Q: The target is a bacterial YHS domain protein: MENFMLSRRGLLLATGAVGLSGVARAVAPDSVKTTPVNTLGSDQTLAIRGYDPVAYFRDGGPRKGLKEHSVIRDEAVWRFASAENRKLFEADPGRYLPAYGGFCAYGTSRGYLVKIEPEAWSIVDGRLFLNYDLGVRATWLGDTTTYIARADGLWPKLMDRDIR

The starting minibinder is: QEEEMRELEQELTALMTVLFKIEDNPENAEERLKNVEKKLEEAEEELEELEENAGDDEEAEEKIERMKEFLEVLKKMVEDLKEKNEEAQQ

Computed backbone of the complex, before any changes:
Amino acid sequence: MENFMLSRRGLLLATGAVGLSGVARAVAPDSVKTTPVNTLGSDQTLAIRGYDPVAYFRDGGPRKGLKEHSVIRDEAVWRFASAENRKLFEADPGRYLPAYGGFCAYGTSRGYLVKIEPEAWSIVDGRLFLNYDLGVRATWLGDTTTYIARADGLWPKLMDRDIR
Amino acid sequence: QEEEMRELEQELTALMTVLFKIEDNPENAEERLKNVEKKLEEAEEELEELEENAGDDEEAEEKIERMKEFLEVLKKMVEDLKEKNEEAQQ
Repeated sequence: MENFMLSRRGLLLATGAVGLSGVARAVAPDSVKTTPVNTLGSDQTLAIRGYDPVAYFRDGGPRKGLKEHSVIRDEAVWRFASAENRKLFEADPGRYLPAYGGFCAYGTSRGYLVKIEPEAWSIVDGRLFLNYDLGVRATWLGDTTTYIARADGLWPKLMDRDIR
Repeated sequence: QEEEMRELEQELTALMTVLFKIEDNPENAEERLKNVEKKLEEAEEELEELEENAGDDEEAEEKIERMKEFLEVLKKMVEDLKEKNEEAQQ
């Protein structure tokens, strides 16, 4: 677990910012603030399991990205299925970035950053959302308006916790 | 091996659902959380056994790592709910 998602020093993250200036600095985030990205898995730097965020919009489904088509953004490696998709992402990242750093939208609506399955995706009002699995997606689809509003409200707080 | 991993992942997902139900209705939360904790300990033991038996299978190792990460989130959810329940009783 990295500092941006769920620190393996999770208890230290909760206490390391309080009362110990030297310790707080030692465990503090980098001087450049970045948005947490879901790199859960065996590759701690690979965003959303290496799936192409642009492909969801262009192809209507998950596409595994290729190592040779990648961008480093927010301390994560984003992969794309083609050079064209990489260029589209670079030109307008906000258009293609998944909501909540690519963590499960349902989990985020409950205050937790959990993994996703690339097949458990939805585009709602031009925004890409990912879910834990298809079962959780089915629950989430039952009231996307409420879950999105909750997650939008919680995400800034979750972002700050992971950076600390 | 694959079937066992699938069943364990399904069990962990079910425990997440139970924890959300406890958050929505915290009646008898202390007792319900202890039961979830017991099941998480059992799942952790199963996960360690699966890890021991995975050998060189990279796909199995990746799935196990993801389940270990998920297990840690579930443990945190339990701790958060315990704190919330204790604060509500004060």

A: Every structure and effect on binding here is computed from a prediction of the interface, not measured.

Q: If we make E9H and V73L in the binder, do we lose affinity?

A: Yes, predicted affinity falls. Binder Glu9, on helix 1, forms a salt bridge with target Lys115, and Val73, on helix 3, packs against target Tyr112 and Val114. The mutant has no reliable binding pose, and either replacement could be responsible.

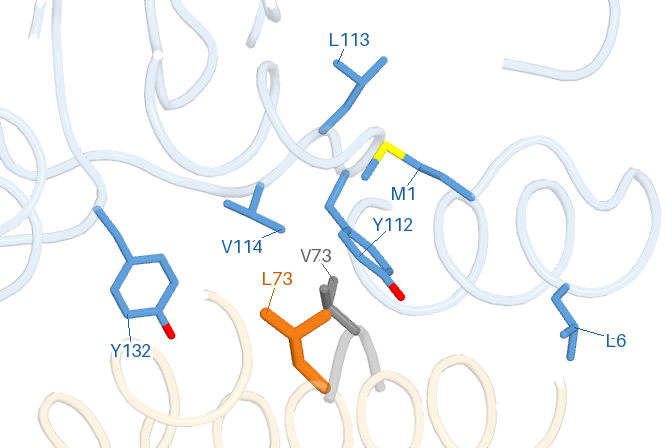
V73L among target residues including Tyr112 and Val114, with the old side chain gray, the new one orange and the target's residues blue. These views use one predicted model apiece and draw its polar contacts as dashes; only those that persist from model to model count as bonds in the text.

Q: Please excuse the basic question, but what do T17L and E69D do to affinity?

A: They raise it in the prediction, so this mutant becomes the parent sequence. Neither threonine nor leucine at binder position 17 makes steady contact. Glu69 rests on target Leu40 and hydrogen-bonds to the Gly41 backbone, whereas the shorter aspartate only grazes them. These contacts do not explain the gain.

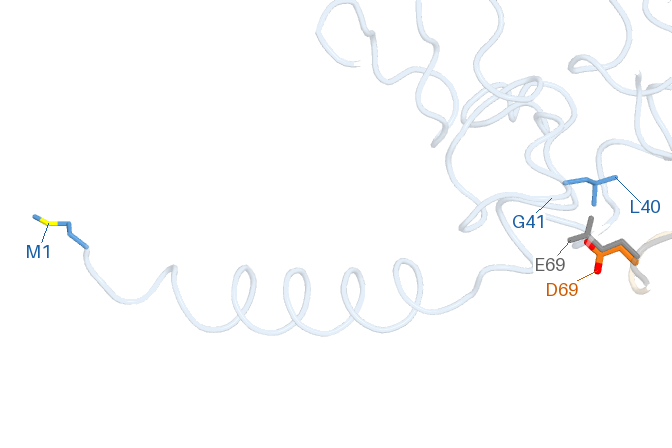
E69D beside target Leu40 and Gly41.

Q: Will the target be bound less tightly after D69E and M77H?

A: Yes, much less tightly, the prediction says, with no dependable pose. Position 69 merely regains its starting glutamate, so suspicion falls on binder Met77, which packs against target Tyr112. Polar histidine may suit that ring poorly, though its effect is not isolated.

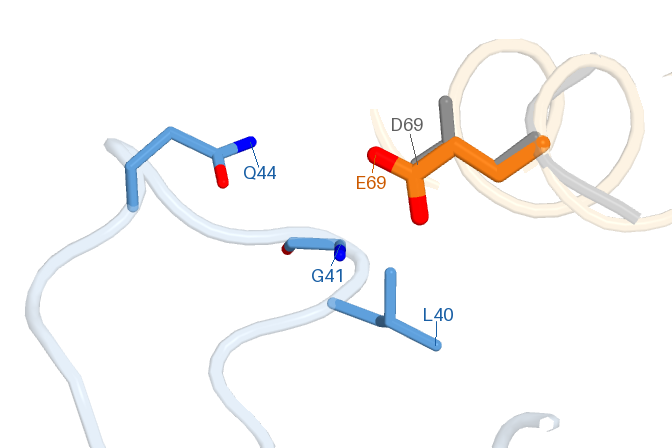
D69E overlaid on the parent's pose, near target Leu40, Gly41 and Gln44.

Q: If we make E9H and E61Q, do we lose affinity?

A: Yes, predicted affinity falls sharply, and the pose becomes uncertain. Binder Glu61 has no steady target contact. Glu9 lies near the like-charged target Glu117, but also pairs with Lys115, and losing that attraction may be the cost.

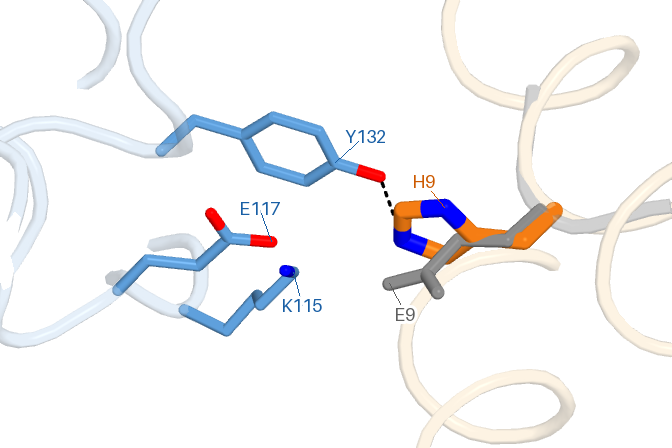
E9H near target Lys115, Glu117 and Tyr132.

Q: What do K76Y and D80I do to affinity?

A: They greatly reduce predicted affinity, leaving no clear pose. Binder Lys76 only brushes target Tyr112 and Arg161, while Asp80 hydrogen-bonds to Tyr112. Isoleucine's side chain cannot make that bond, though the bulky new tyrosine may also interfere.

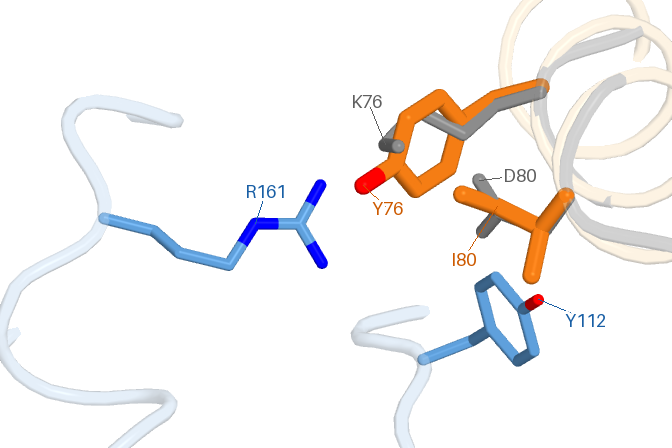
K76Y and D80I overlaid on the parent's pose, near target Tyr112 and Arg161.

Q: Will the target be bound less tightly after E9H and M16F?

A: No, far more tightly in the prediction, and this becomes the parent sequence. Binder Met16 packs against target Tyr132, whereas Phe16 lies against Tyr106, Val114 and Val136, a hydrophobic patch suited to an aromatic ring. His9 gives up the Lys115 salt bridge, packs on Tyr132 and hydrogen-bonds to target Asp133.

Nearby, binder Thr13 moves from Tyr132 to Asp133, Leu17 reaches target Thr139, and Phe20 loses a backbone hydrogen bond to target Arg110. Since both earlier His9 mutants fare worse, histidine may need Phe16 beside it, but neither replacement is tested alone.

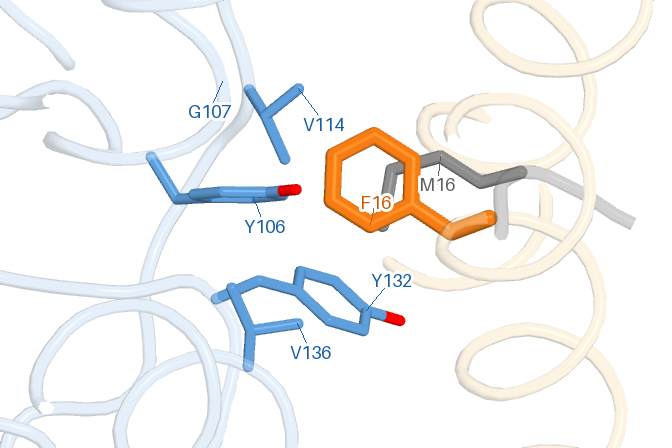
M16F among target Tyr106, Val114, Tyr132 and Val136.

Q: If we make L19N and R66S, do we lose affinity?

A: Yes, predicted affinity drops steeply. Binder position 19 has no steady contact either way. Binder Arg66 packs against target Arg49, despite their like charges, and forms a salt bridge with Glu117, while serine only skims Lys115. His9 gains a hydrogen bond to Glu117, but Phe16 loses Tyr106. Arginine's reach may matter, although asparagine could also weaken helix 1.

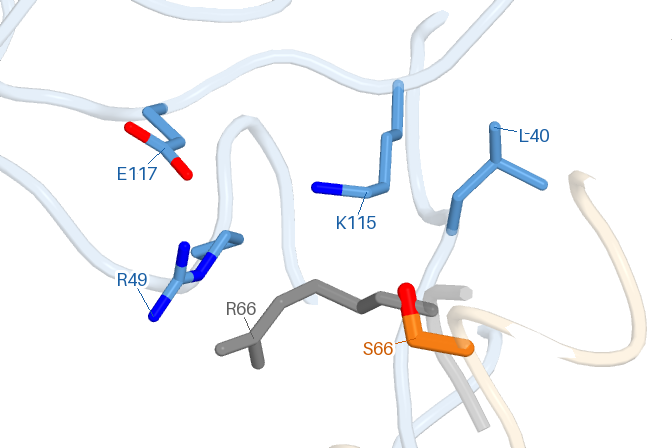
R66S near target Arg49, Lys115 and Glu117.

Q: What do F16A and R66D do to affinity?

A: They reduce it heavily in the prediction, and no trustworthy pose remains. Alanine is too small to cover Phe16's hydrophobic patch, and aspartate could repel target Glu117, Arg66's partner. Either might account for the loss.

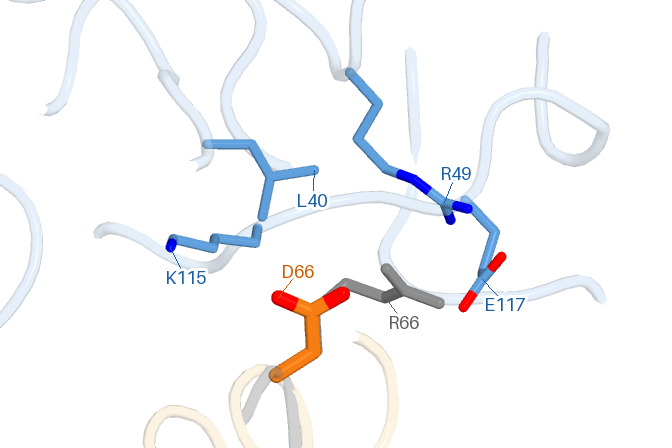
R66D overlaid on the parent's pose, near target Arg49, Lys115 and Glu117.

Q: Will the target be bound less tightly after F70M?

A: Yes, predicted binding is much weaker, with no settled pose. Binder Phe70 packs against target Val114 and Tyr132. Methionine is hydrophobic too, so the site probably needs the ring's flat, rigid shape.

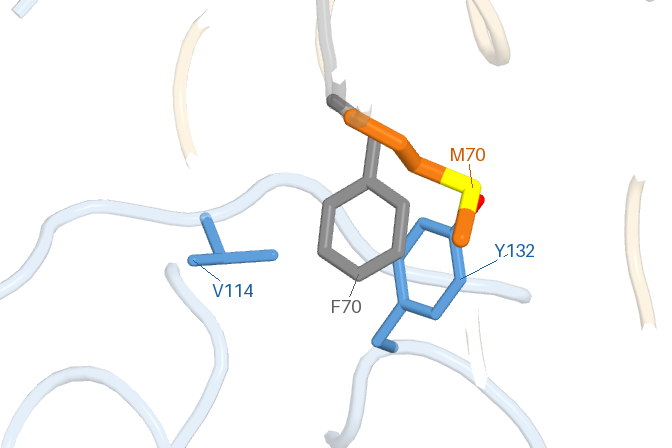
F70M overlaid on the parent's pose, beside target Val114 and Tyr132.

Q: If we make E23S, do we lose affinity?

A: Yes, predicted affinity falls. Binder Glu23 forms a salt bridge with target Arg110, while short, neutral serine makes no steady contact. The charge pair appears to contribute.

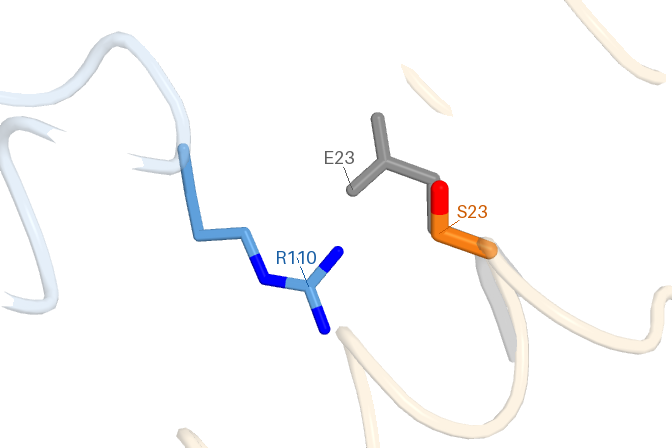
E23S near target Arg110.

Q: What do D24Q and F70M do to affinity?

A: They cut predicted affinity severely and leave the pose unresolved. Glutamine lacks the charge for binder Asp24's salt bridge to target Arg110. However, F70M alone already causes a large loss, so this says little about position 24.

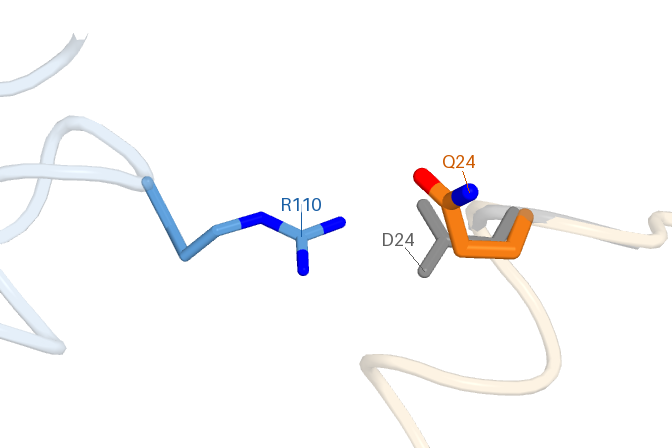
D24Q overlaid on the parent's pose, near target Arg110.

Q: Will the target be bound less tightly after E23D and D80E?

A: Yes, far less tightly, as modelled. Yet binder Asp23 keeps the salt bridge to target Arg110, and Glu80 keeps the hydrogen bond to Tyr112. The contact lost is binder Val73's packing on Tyr112. Side-chain length may matter, but the contacts hardly explain so large a drop.

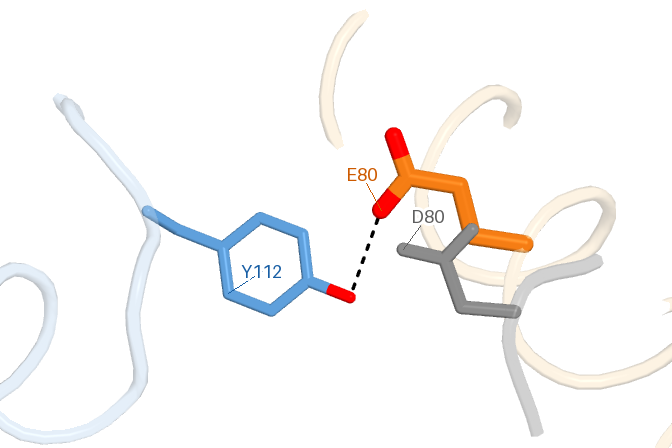
D80E beside target Tyr112.

Q: If we make F20L, do we lose affinity?

A: Yes, predicted affinity falls a long way, and the binder cannot be placed reliably. Its Phe20 packs against target Tyr106, Arg110 and Tyr112. Leucine presumably lacks the broad aromatic face to span all three.

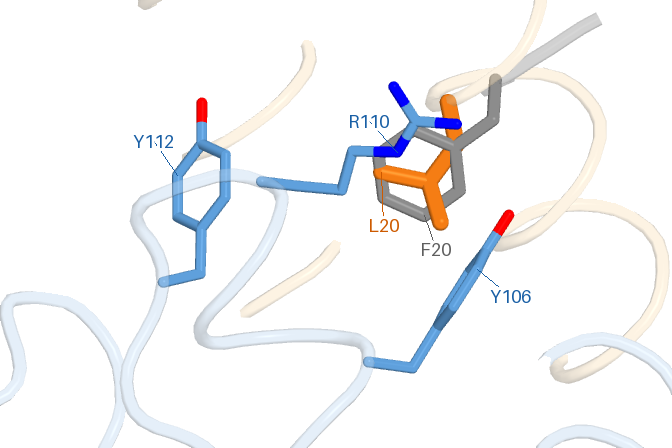
F20L among target Tyr106, Arg110 and Tyr112.

Q: What do D24R and R66Q do to affinity?

A: They lower predicted affinity greatly, with no convincing pose. Arginine replaces the binder's attraction to target Arg110 with a likely repulsion, and glutamine removes the charge pairing with target Glu117. Their effects cannot be separated.

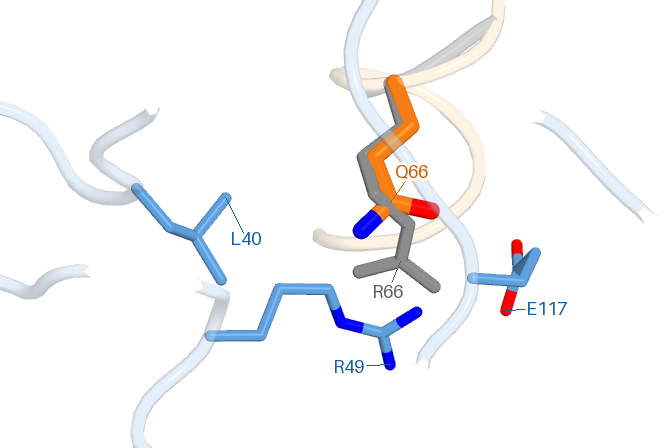
R66Q overlaid on the parent's pose, near target Leu40, Arg49 and Glu117.

Q: Will the target be bound less tightly after F16H?

A: Yes, much less tightly in the prediction, and the pose is uncertain. Histidine keeps a ring, but a smaller, polar one, which probably suits target Tyr106, Val114 and Val136 poorly. This single replacement shows that the parent sequence depends on binder position 16.

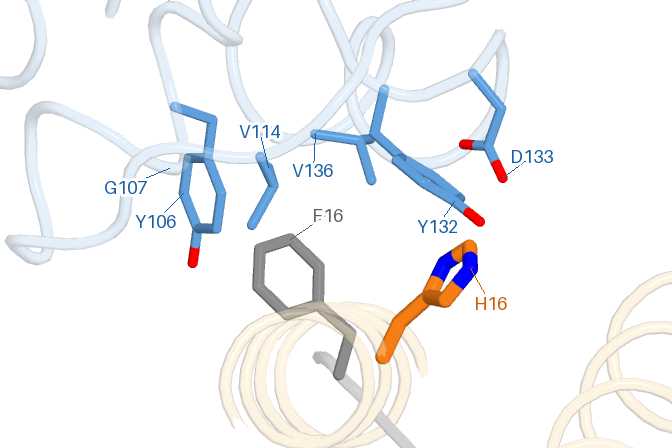
F16H among target residues including Tyr106, Val114 and Val136.

Q: If we make M77I, do we lose affinity?

A: No, we are predicted to gain it, and the replacement is kept. Binder Ile77 packs against target Tyr112 just as methionine does, so the contacts alone do not explain the gain. A stiffer, branched hydrophobic side chain may fit the ring better.

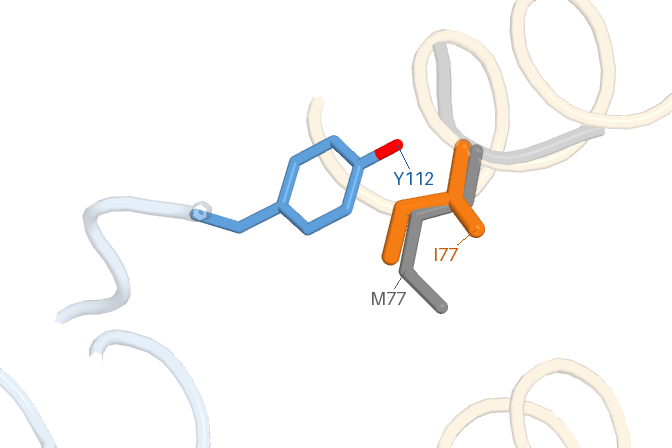
M77I beside target Tyr112.

Q: Which design is best overall?

A: The M77I mutant, which also carries E9H, M16F, T17L and E69D. It has a confidently modelled interface and is predicted to bind far better than the start.

Its sequence is: QEEEMRELHQELTALFLVLFKIEDNPENAEERLKNVEKKLEEAEEELEELEENAGDDEEAEEKIERMKDFLEVLKKIVEDLKEKNEEAQQ

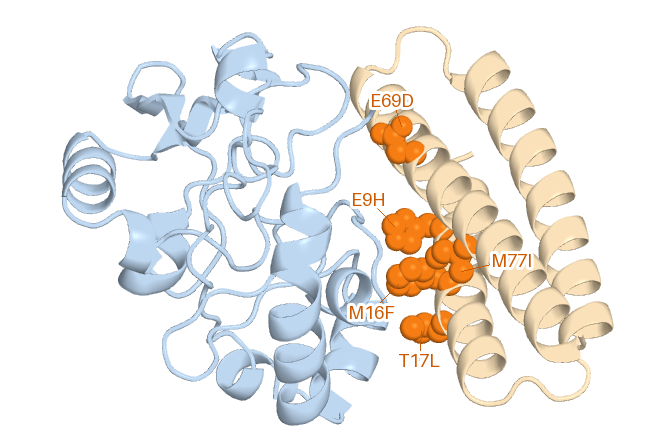
The final complex, with the target pale blue, the binder pale orange and side chains that differ from the start as orange spheres.

Q: What does this target want from a binder?

A: The predictions favor phenylalanines at binder positions 16, 20 and 70, covering target Tyr106, Tyr112, Val114, Tyr132 and Val136. Around that core, binder Ile77 packs on Tyr112, and Leu17 on Tyr106 and Thr139.

At the edges, they favor binder Glu23 and Asp24 facing target Arg110, Asp80 hydrogen-bonding to Tyr112, and His9 and Thr13 bonding to Asp133. In the final model, binder Asp69 pairs with target Lys115, while Arg66 packs on Arg49 without its earlier bridge to Glu117. Among these edge positions, only Glu23 is tested alone, so the others are less certain.

The predictions argue against exchanging the phenylalanines for smaller, more flexible or polar side chains, and against removing the charge at position 23. More tentatively, they discourage replacing Arg66, making position 77 polar, or altering the length of the acids at 23 and 80.